# Fitting a minibinder to a bacterial glyoxalase-family protein

The surface covered by this binder consisted of a short helix, a neighbouring stretch of β-sheet and the loops along its edge. It belonged to a bacterial glyoxalase/fosfomycin resistance/dioxygenase domain-containing protein, and the binder was a helical miniprotein of 77 residues. Nothing here was measured: the structures were predicted, and every statement about binding was inferred from them.

Target sequence: MKNLNTVEIKSFVPAKDFECSKRFYQLIGFEMASEFEGIAYFKSGTCSFVLQDFYEPAHSNNFMMHLLVEDAQSWYEHVQKLNLTEEFGSKVTELVEQPWGMIEFCVIDPSGVLWRIAQNK

Starting binder: SREANQRFYDKVLRALAEIDEEEGDNFANKLRYLRDTIEYQREKGEELTLEEAVEEFRELFGLNSEELAEDFERRLQ

Co-folded model of the target and the binder:
Amino acid sequence: MKNLNTVEIKSFVPAKDFECSKRFYQLIGFEMASEFEGIAYFKSGTCSFVLQDFYEPAHSNNFMMHLLVEDAQSWYEHVQKLNLTEEFGSKVTELVEQPWGMIEFCVIDPSGVLWRIAQNK
Amino acid sequence: SREANQRFYDKVLRALAEIDEEEGDNFANKLRYLRDTIEYQREKGEELTLEEAVEEFRELFGLNSEELAEDFERRLQ
Repeated sequence: MKNLNTVEIKSFVPAKDFECSKRFYQLIGFEMASEFEGIAYFKSGTCSFVLQDFYEPAHSNNFMMHLLVEDAQSWYEHVQKLNLTEEFGSKVTELVEQPWGMIEFCVIDPSGVLWRIAQNK
Repeated sequence: SREANQRFYDKVLRALAEIDEEEGDNFANKLRYLRDTIEYQREKGEELTLEEAVEEFRELFGLNSEELAEDFERRLQ
């Protein structure tokens, strides 16, 4: 019998300024579990991604991450308190209901990556 | 008026489509997300002001796209 069980799947999130992005994601609440030669492994519970020291403007501007959370309002308040605009140039959209059955807001990372942080309604 | 609000929505959606075409693939995913959000606001009967439309754009594109936000605002005026 073949073993086709999976363990995890990860995106490679670009970074225009790798050190800046590392600080950004740690402030947001991800744990940097390891780092090696321009690659940083980030996790929060069962969710993870890889931050890579690689940047192309159109690639980053179109890079989209969807983080499904238990409580979008709590995440919204958390991110709002961080005041990310001055240090990272990041913007936070309003927490709104969307037609696809989600309550969500967006945060743009320092590299232009779009994070949709959402809860099922 | 309701008719004026609908004409403004048409103007916003047209401006987004024009920017999408001119920018090629640089912002396609963000422009699509914003278009879908705006269309849902229209469907729910919400009023949308110039200031709100520009701010929604800025929130989704970040500070490093301010020149594009100014261009978007000009298209709405």

In the binder's second helix, Asp25, Asn26, Ala28 and Asn29 hydrogen-bonded through their backbone to target Asn62, while Tyr33, Thr37 and Tyr40 gathered around target Gln98. From the third helix, Glu59, Leu60 and Leu63 lay against the sheet and the loop around target Lys91. Each trial made one mutation in the reference, meaning the best design so far, which was initially the starting binder.

## The loops facing the third helix

Trial 1, G62Y, was predicted to diminish binding. Binder Gly62 had only grazed target Gly89, Lys91 and Ile108. Tyrosine packed against the target around Gly89 and Pro110 and hydrogen-bonded to its backbone from Asp109 to Gly112. However, binder Leu60 lost target Leu114, and binder Leu63 lost both its packing on target Thr85 and its backbone hydrogen bond with Gly89. The large ring probably won its contacts by displacing its neighbours.

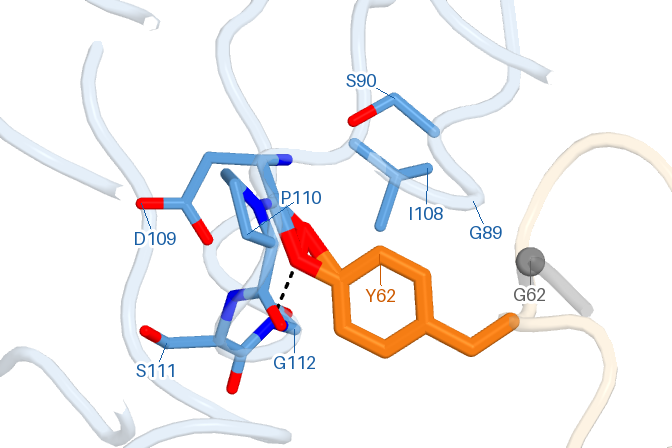
G62Y is shown with the old residue in gray, the new side chain in orange and target residues, including Gly89, Ile108 and Pro110, in blue. In every panel, a dashed line is a polar contact in that particular model; the text goes by what most predictions agree on, which may be fewer bonds.

## Around target Asn62

In trial 2, N29A made a far poorer predicted binder. Binder Asn29 had formed a reciprocal arrangement with target Asn62, each side chain hydrogen-bonding to the other's backbone. Alanine has no side-chain amide to supply its half, and the mutant could not be placed reliably on the target.

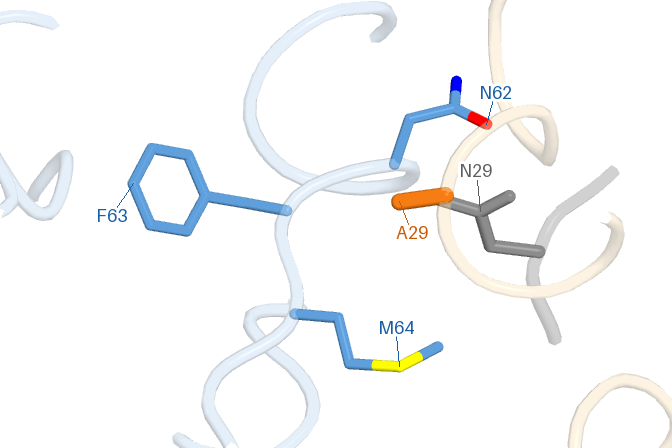
N29A is shown beside target Asn62, Phe63 and Met64.

N29Y, in trial 3, was predicted to be severely damaging. No dependable binding mode emerged here either. Tyrosine can form hydrogen bonds, but its hydroxyl sits much farther out than asparagine's amide. Together with the alanine result, this suggested that pairing with target Asn62 needed a polar group at just the right reach.

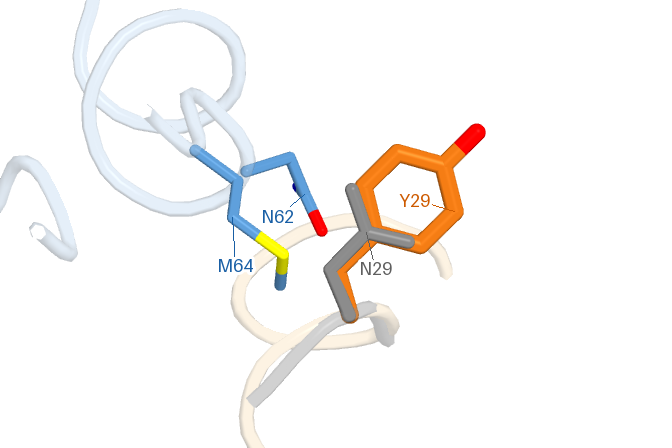
N29Y appears with target Asn62 and Met64.

Trial 4 introduced A28I, and predicted binding was greatly reduced. Binder Ala28 had engaged target Asn62 through its backbone, which isoleucine also possesses, yet the complex became uncertain. A branched side chain may have prevented that backbone from approaching closely enough.

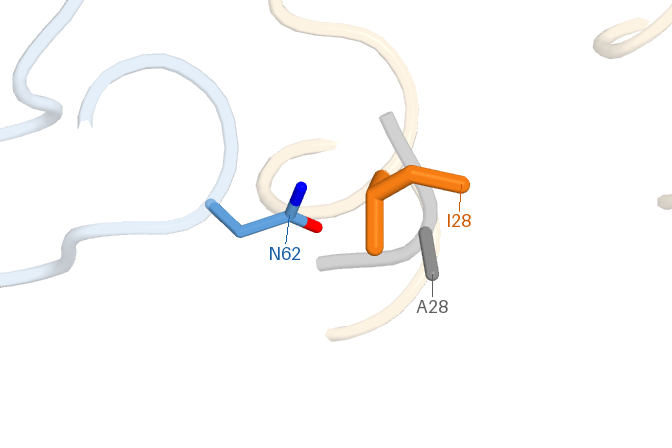
A28I is drawn next to target Asn62.

The N26H mutation of trial 5 was predicted to be tolerated. Histidine kept the backbone hydrogen bond to target Asn62 and added packing on target Ala58, while binder Leu60 lost target Leu114. A backbone contact can survive a substitution if the new side chain has room, as it apparently did here. With no clear gain, the mutation was not carried forward.

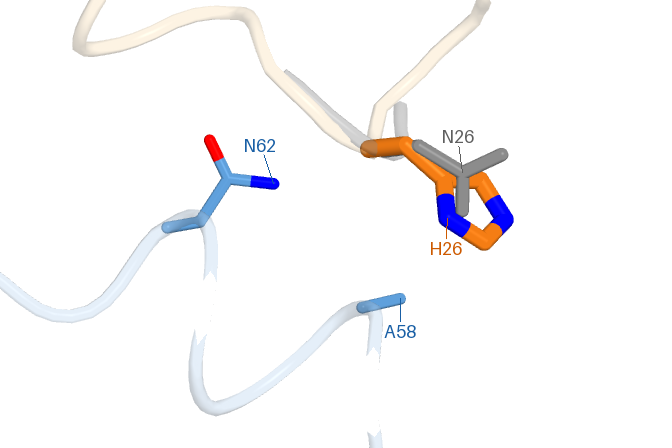
N26H is shown with target Ala58 and Asn62.

Trial 6, K30F, gave a poorer predicted binder. Lysine had hydrogen-bonded to the backbone of target Gly112, whereas phenylalanine packed along target Asn61 to Met64 and against Leu114. Binder Asn26 exchanged its backbone bond to target Asn62 for a hydrogen bond to Asn61, and binder Tyr33 picked up target Met64. Binder Leu60 and Leu63 lost target Leu114 and Thr85, respectively. The added hydrophobic surface seemingly did not repay the lost polar contacts and the rearrangement.

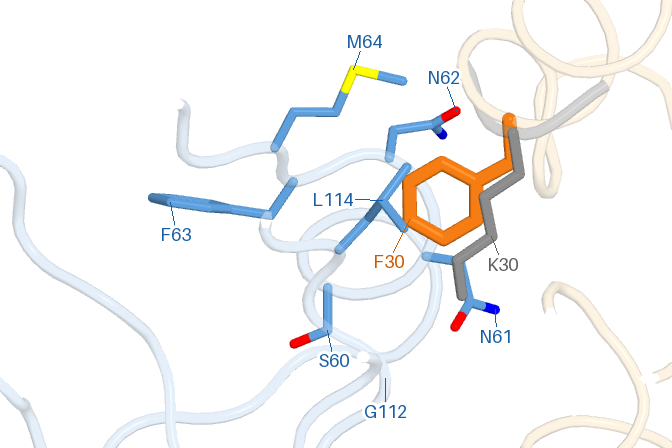
K30F is pictured among target Asn61, Asn62, Met64, Gly112 and Leu114.

## The sheet face and its flanks

With Y33S in trial 7, predicted binding was sharply reduced. Binder Tyr33 had rested on target Trp100, Glu104, Cys106 and Arg116 and hydrogen-bonded to Gln98 and Glu104. The serine variant had no convincing placement. Serine retains a hydroxyl, but without the ring it presumably could neither cover this surface nor reach the same partners.

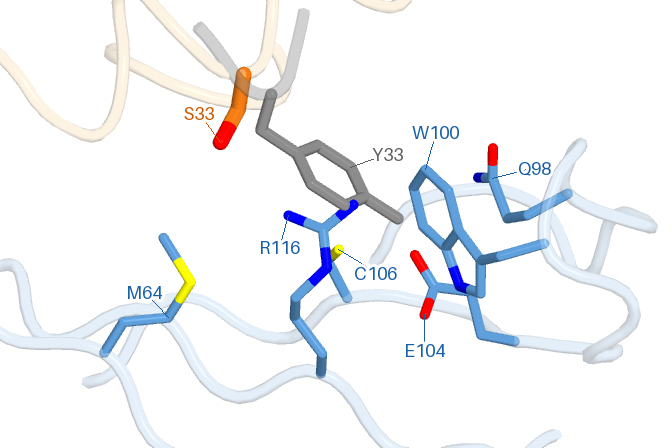
Y33S is shown with target Gln98, Trp100, Glu104 and Arg116.

Y33T, in trial 8, was predicted to diminish binding drastically. The binder's position was again unresolved, so there were no new contacts to inspect. Threonine's extra methyl group apparently did little to replace an aromatic ring.

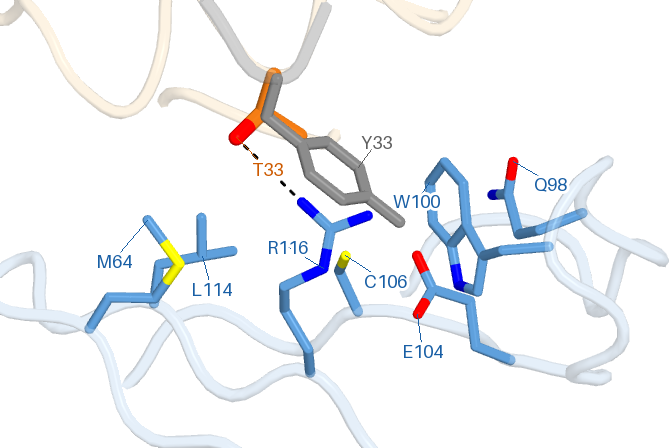
Y33T appears near target Gln98, Trp100, Glu104 and Cys106.

Trial 9 made Y33V, which was predicted to be damaging, though less severely. Of tyrosine's contacts, valine retained only the packing on target Arg116. Binder Leu60 also lost target Leu114, and binder Leu63 lost its backbone bond with target Gly89. Valine resembles threonine in shape, so its fully nonpolar side chain may have been what preserved some packing.

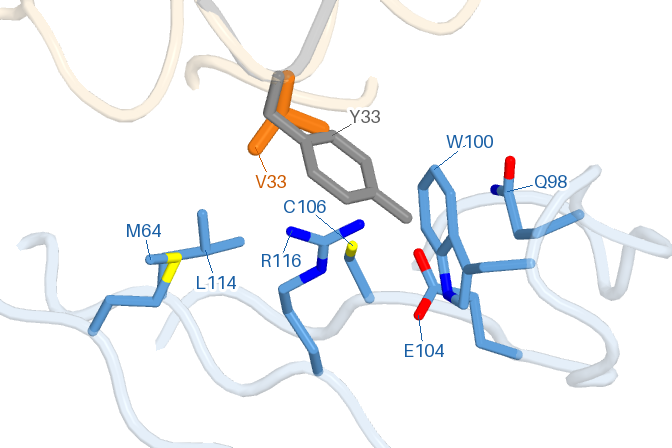
Y33V is drawn with target Trp100, Glu104, Leu114 and Arg116.

Back beside the target's short helix, A28L in trial 10 produced a much poorer predicted binder. Where alanine had supported a backbone bond to target Asn62, leucine left no trustworthy complex. Leucine suits helices and lacks isoleucine's β-branch, so bulk was the likelier common problem at binder position 28.

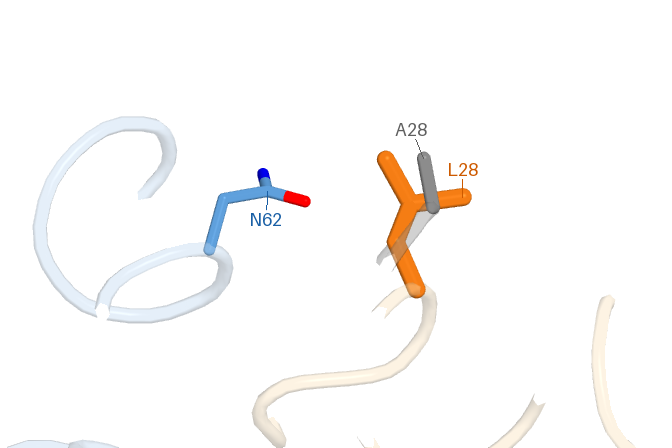
A28L is shown beside target Asn62.

On the other flank, trial 11 introduced E59W and was predicted to be highly damaging. Binder Glu59 had lain against target Val92 and Thr93. Tryptophan offers more surface for packing, but the binder found no well-defined position, perhaps because the rigid indole did not fit against this loop.

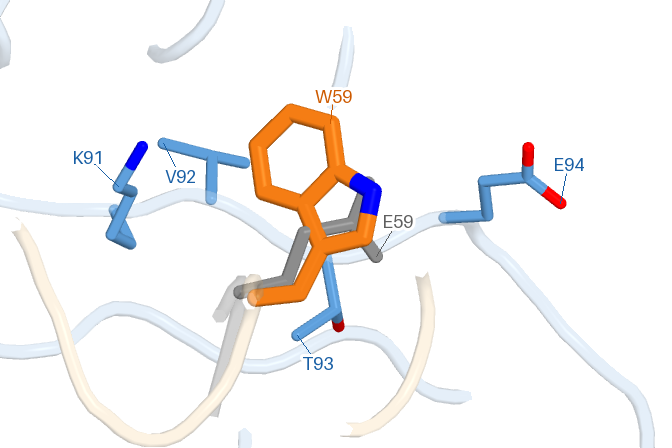
E59W appears alongside target Lys91, Val92, Thr93 and Glu94.

In trial 12, Y33G left predicted binding greatly reduced. Glycine removed the entire side chain that had spanned target Gln98, Trp100 and Glu104, and no reliable arrangement remained. It may also have loosened the helix, although loss of the ring and its hydroxyl reach was the explanation shared by every substitution here.

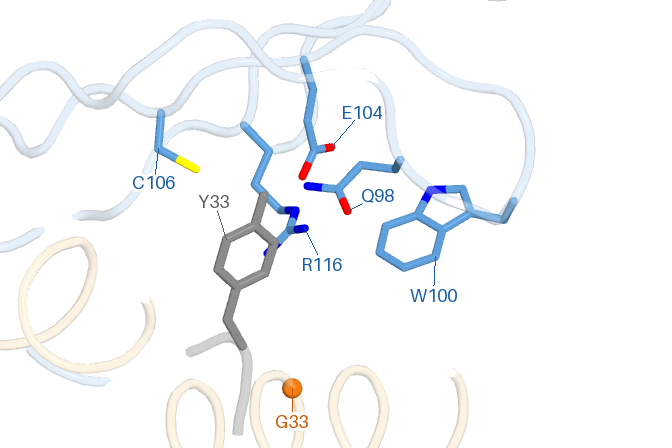
Y33G is pictured with target Gln98, Trp100, Glu104, Cys106 and Arg116.

## Between target Lys91 and Gly112

Trial 13, L63V, was predicted to boost binding. Leucine had contacted target Thr85, Gly89 and Lys91, with a backbone hydrogen bond to Gly89. Valine kept Lys91 and otherwise packed on target Ser90, Ile108 and Pro110, while binder Leu60 lost target Cys106 and Leu114. The compact side chain seemed to fit the nonpolar Ile108 and Pro110 patch well enough to outweigh those losses. This design replaced the starting binder as the reference.

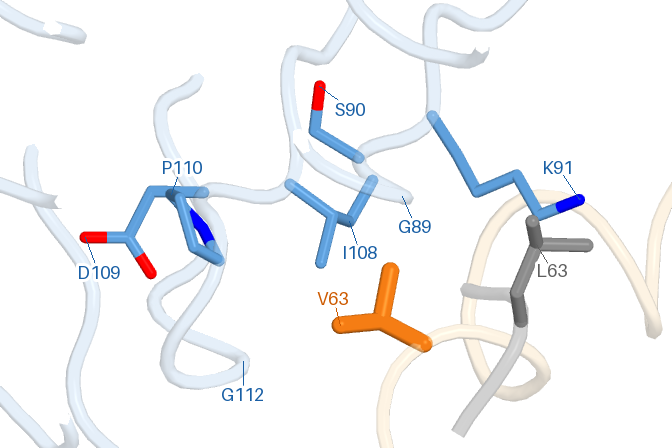
L63V is shown among target Ser90, Lys91, Ile108 and Pro110.

After E59D in trial 14, predicted binding was essentially unchanged. In the new reference, binder Glu59 packed only on target Thr93, and aspartate did the same. Binder Val63 traded target Ile108 for Gly89. The shorter acid appeared sufficient for this modest contact, but it was not adopted.

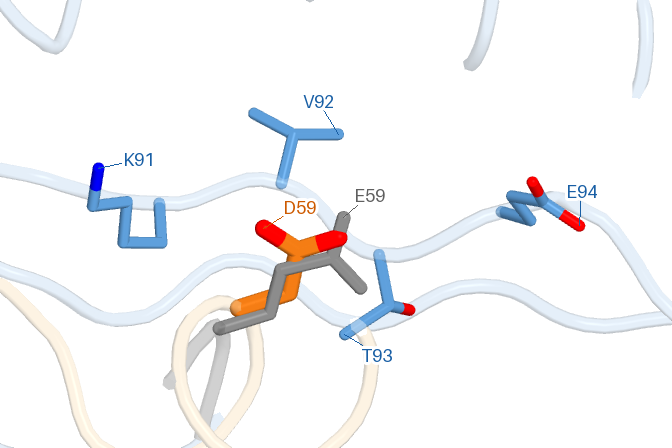
E59D is drawn beside target Lys91, Val92, Thr93 and Glu94.

Trial 15 repeated E59W, now alongside Val63, and yielded a far poorer predicted binder. Glutamate's contact with target Thr93 gave way to an uncertain complex. The repacking around binder position 63 had apparently not made room for tryptophan, though loss of the negative charge could also have mattered.

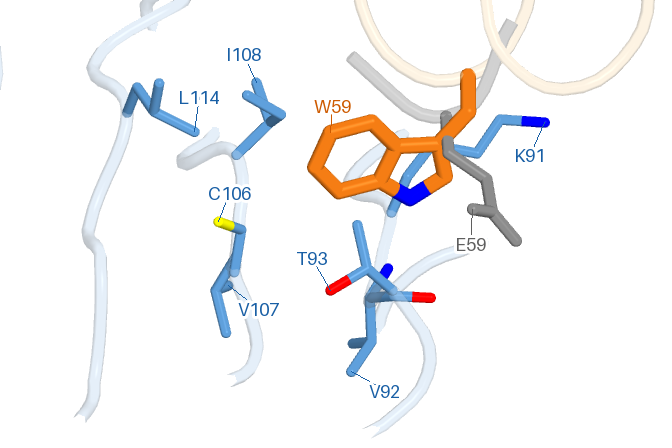
E59W is shown with target Thr93, Cys106, Ile108 and Leu114.

N64G, the mutation in trial 16, was predicted to be damaging. In the reference, binder Asn64 hydrogen-bonded to target Asn61, linking the third helix to the target's short helix. Glycine made no persistent contact, and binder Val63 lost target Ser90. The missing amide, possibly with added backbone flexibility, offered a plausible explanation.

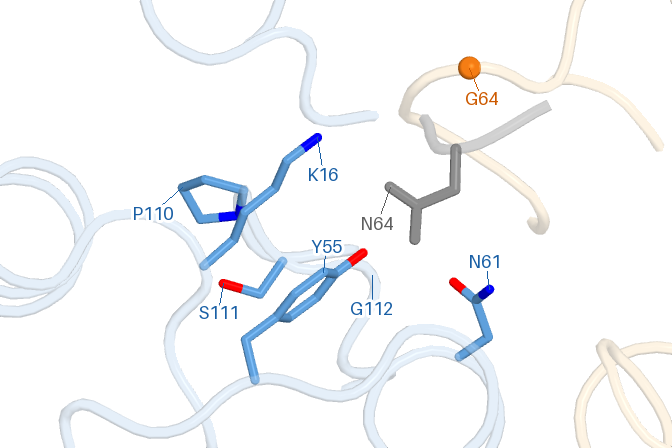
N64G appears with target Asn61, Pro110, Ser111 and Gly112.

In trial 17, G62S was predicted to be strongly advantageous. Serine, like glycine, only brushed target Lys91, so its own contacts did not explain the gain. Elsewhere, binder Val63 gained packing on target Gly112, binder Asn64 hydrogen-bonded to that glycine's backbone, and binder Asn26 bonded to target Asn61. Binder Asn29 lost its packing on target Asn62. Serine may have steadied the local backbone without the crowding suspected for tyrosine. The design carrying G62S and L63V became the reference.

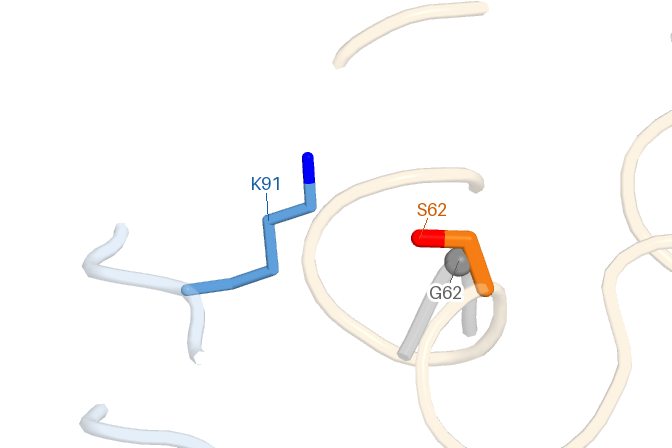
G62S is pictured next to target Lys91.

Trial 18 applied E59D to this reference, and it was predicted to be tolerated. Either acid rested on target Thr93, with no contact changes elsewhere, again suggesting that the difference in length mattered little. Glutamate stayed.

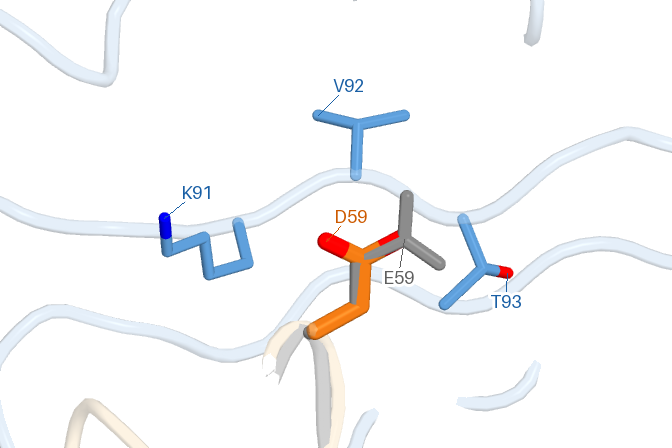
E59D is shown near target Lys91, Val92 and Thr93.

## The strand around target Gln98

With Y40N in trial 19, predicted binding was about the same. Binder Tyr40 had packed across target Glu97, Gln98 and Pro99. Asparagine kept the Pro99 contact and hydrogen-bonded to Gln98 and the backbone of Glu97, which binder Lys44 now also reached. Polar contacts seemed to compensate for the lost aromatic packing, and the reference kept its tyrosine.

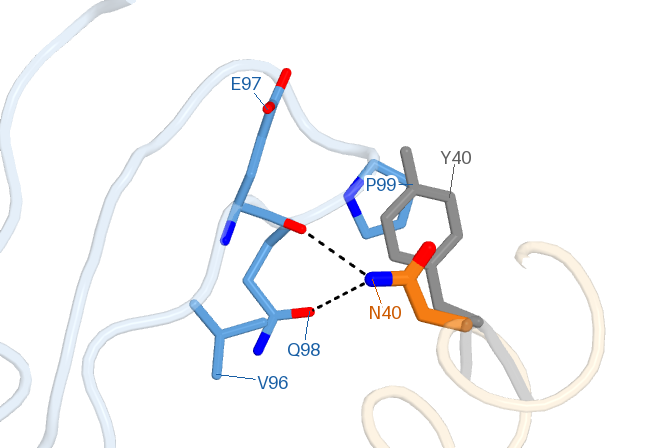
Y40N is drawn with target Val96, Glu97, Gln98 and Pro99.

## The whole interface

The best design overall combined L63V and G62S. It was a far better predicted binder than the start, with a confidently modelled interface.

Final binder: SREANQRFYDKVLRALAEIDEEEGDNFANKLRYLRDTIEYQREKGEELTLEEAVEEFRELFSVNSEELAEDFERRLQ

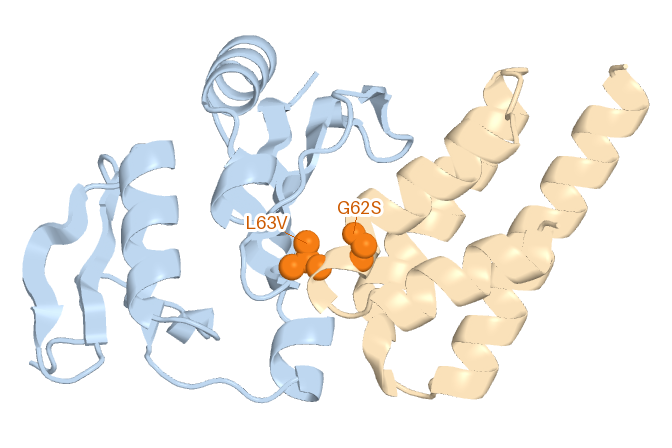
The final complex is shown with the target in pale blue, the binder in pale orange and the G62S and L63V side chains as orange spheres.

The predictions favored a binder that held the target's short helix through closely fitted hydrogen bonds and covered its sheet with an aromatic side chain. That meant a small Ala28 and the amide of Asn29 at target Asn62, Lys30 reaching the backbone of target Gly112, and Tyr33 lying against target Trp100 while bonding to Gln98 and Glu104. In the binder's third helix, they favored a small serine at 62, a compact hydrophobic valine at 63 against target Ile108 and Pro110, and an asparagine at 64 bridging target Asn61 and Gly112.

There was latitude for histidine at binder position 26, asparagine at 40 and either acid at 59. The predictions disfavored replacing Asn29, shrinking Tyr33, removing the Asn64 side chain, enlarging Ala28, and placing the tested aromatics at 30, 59 or 62, even where a ring made new contacts of its own.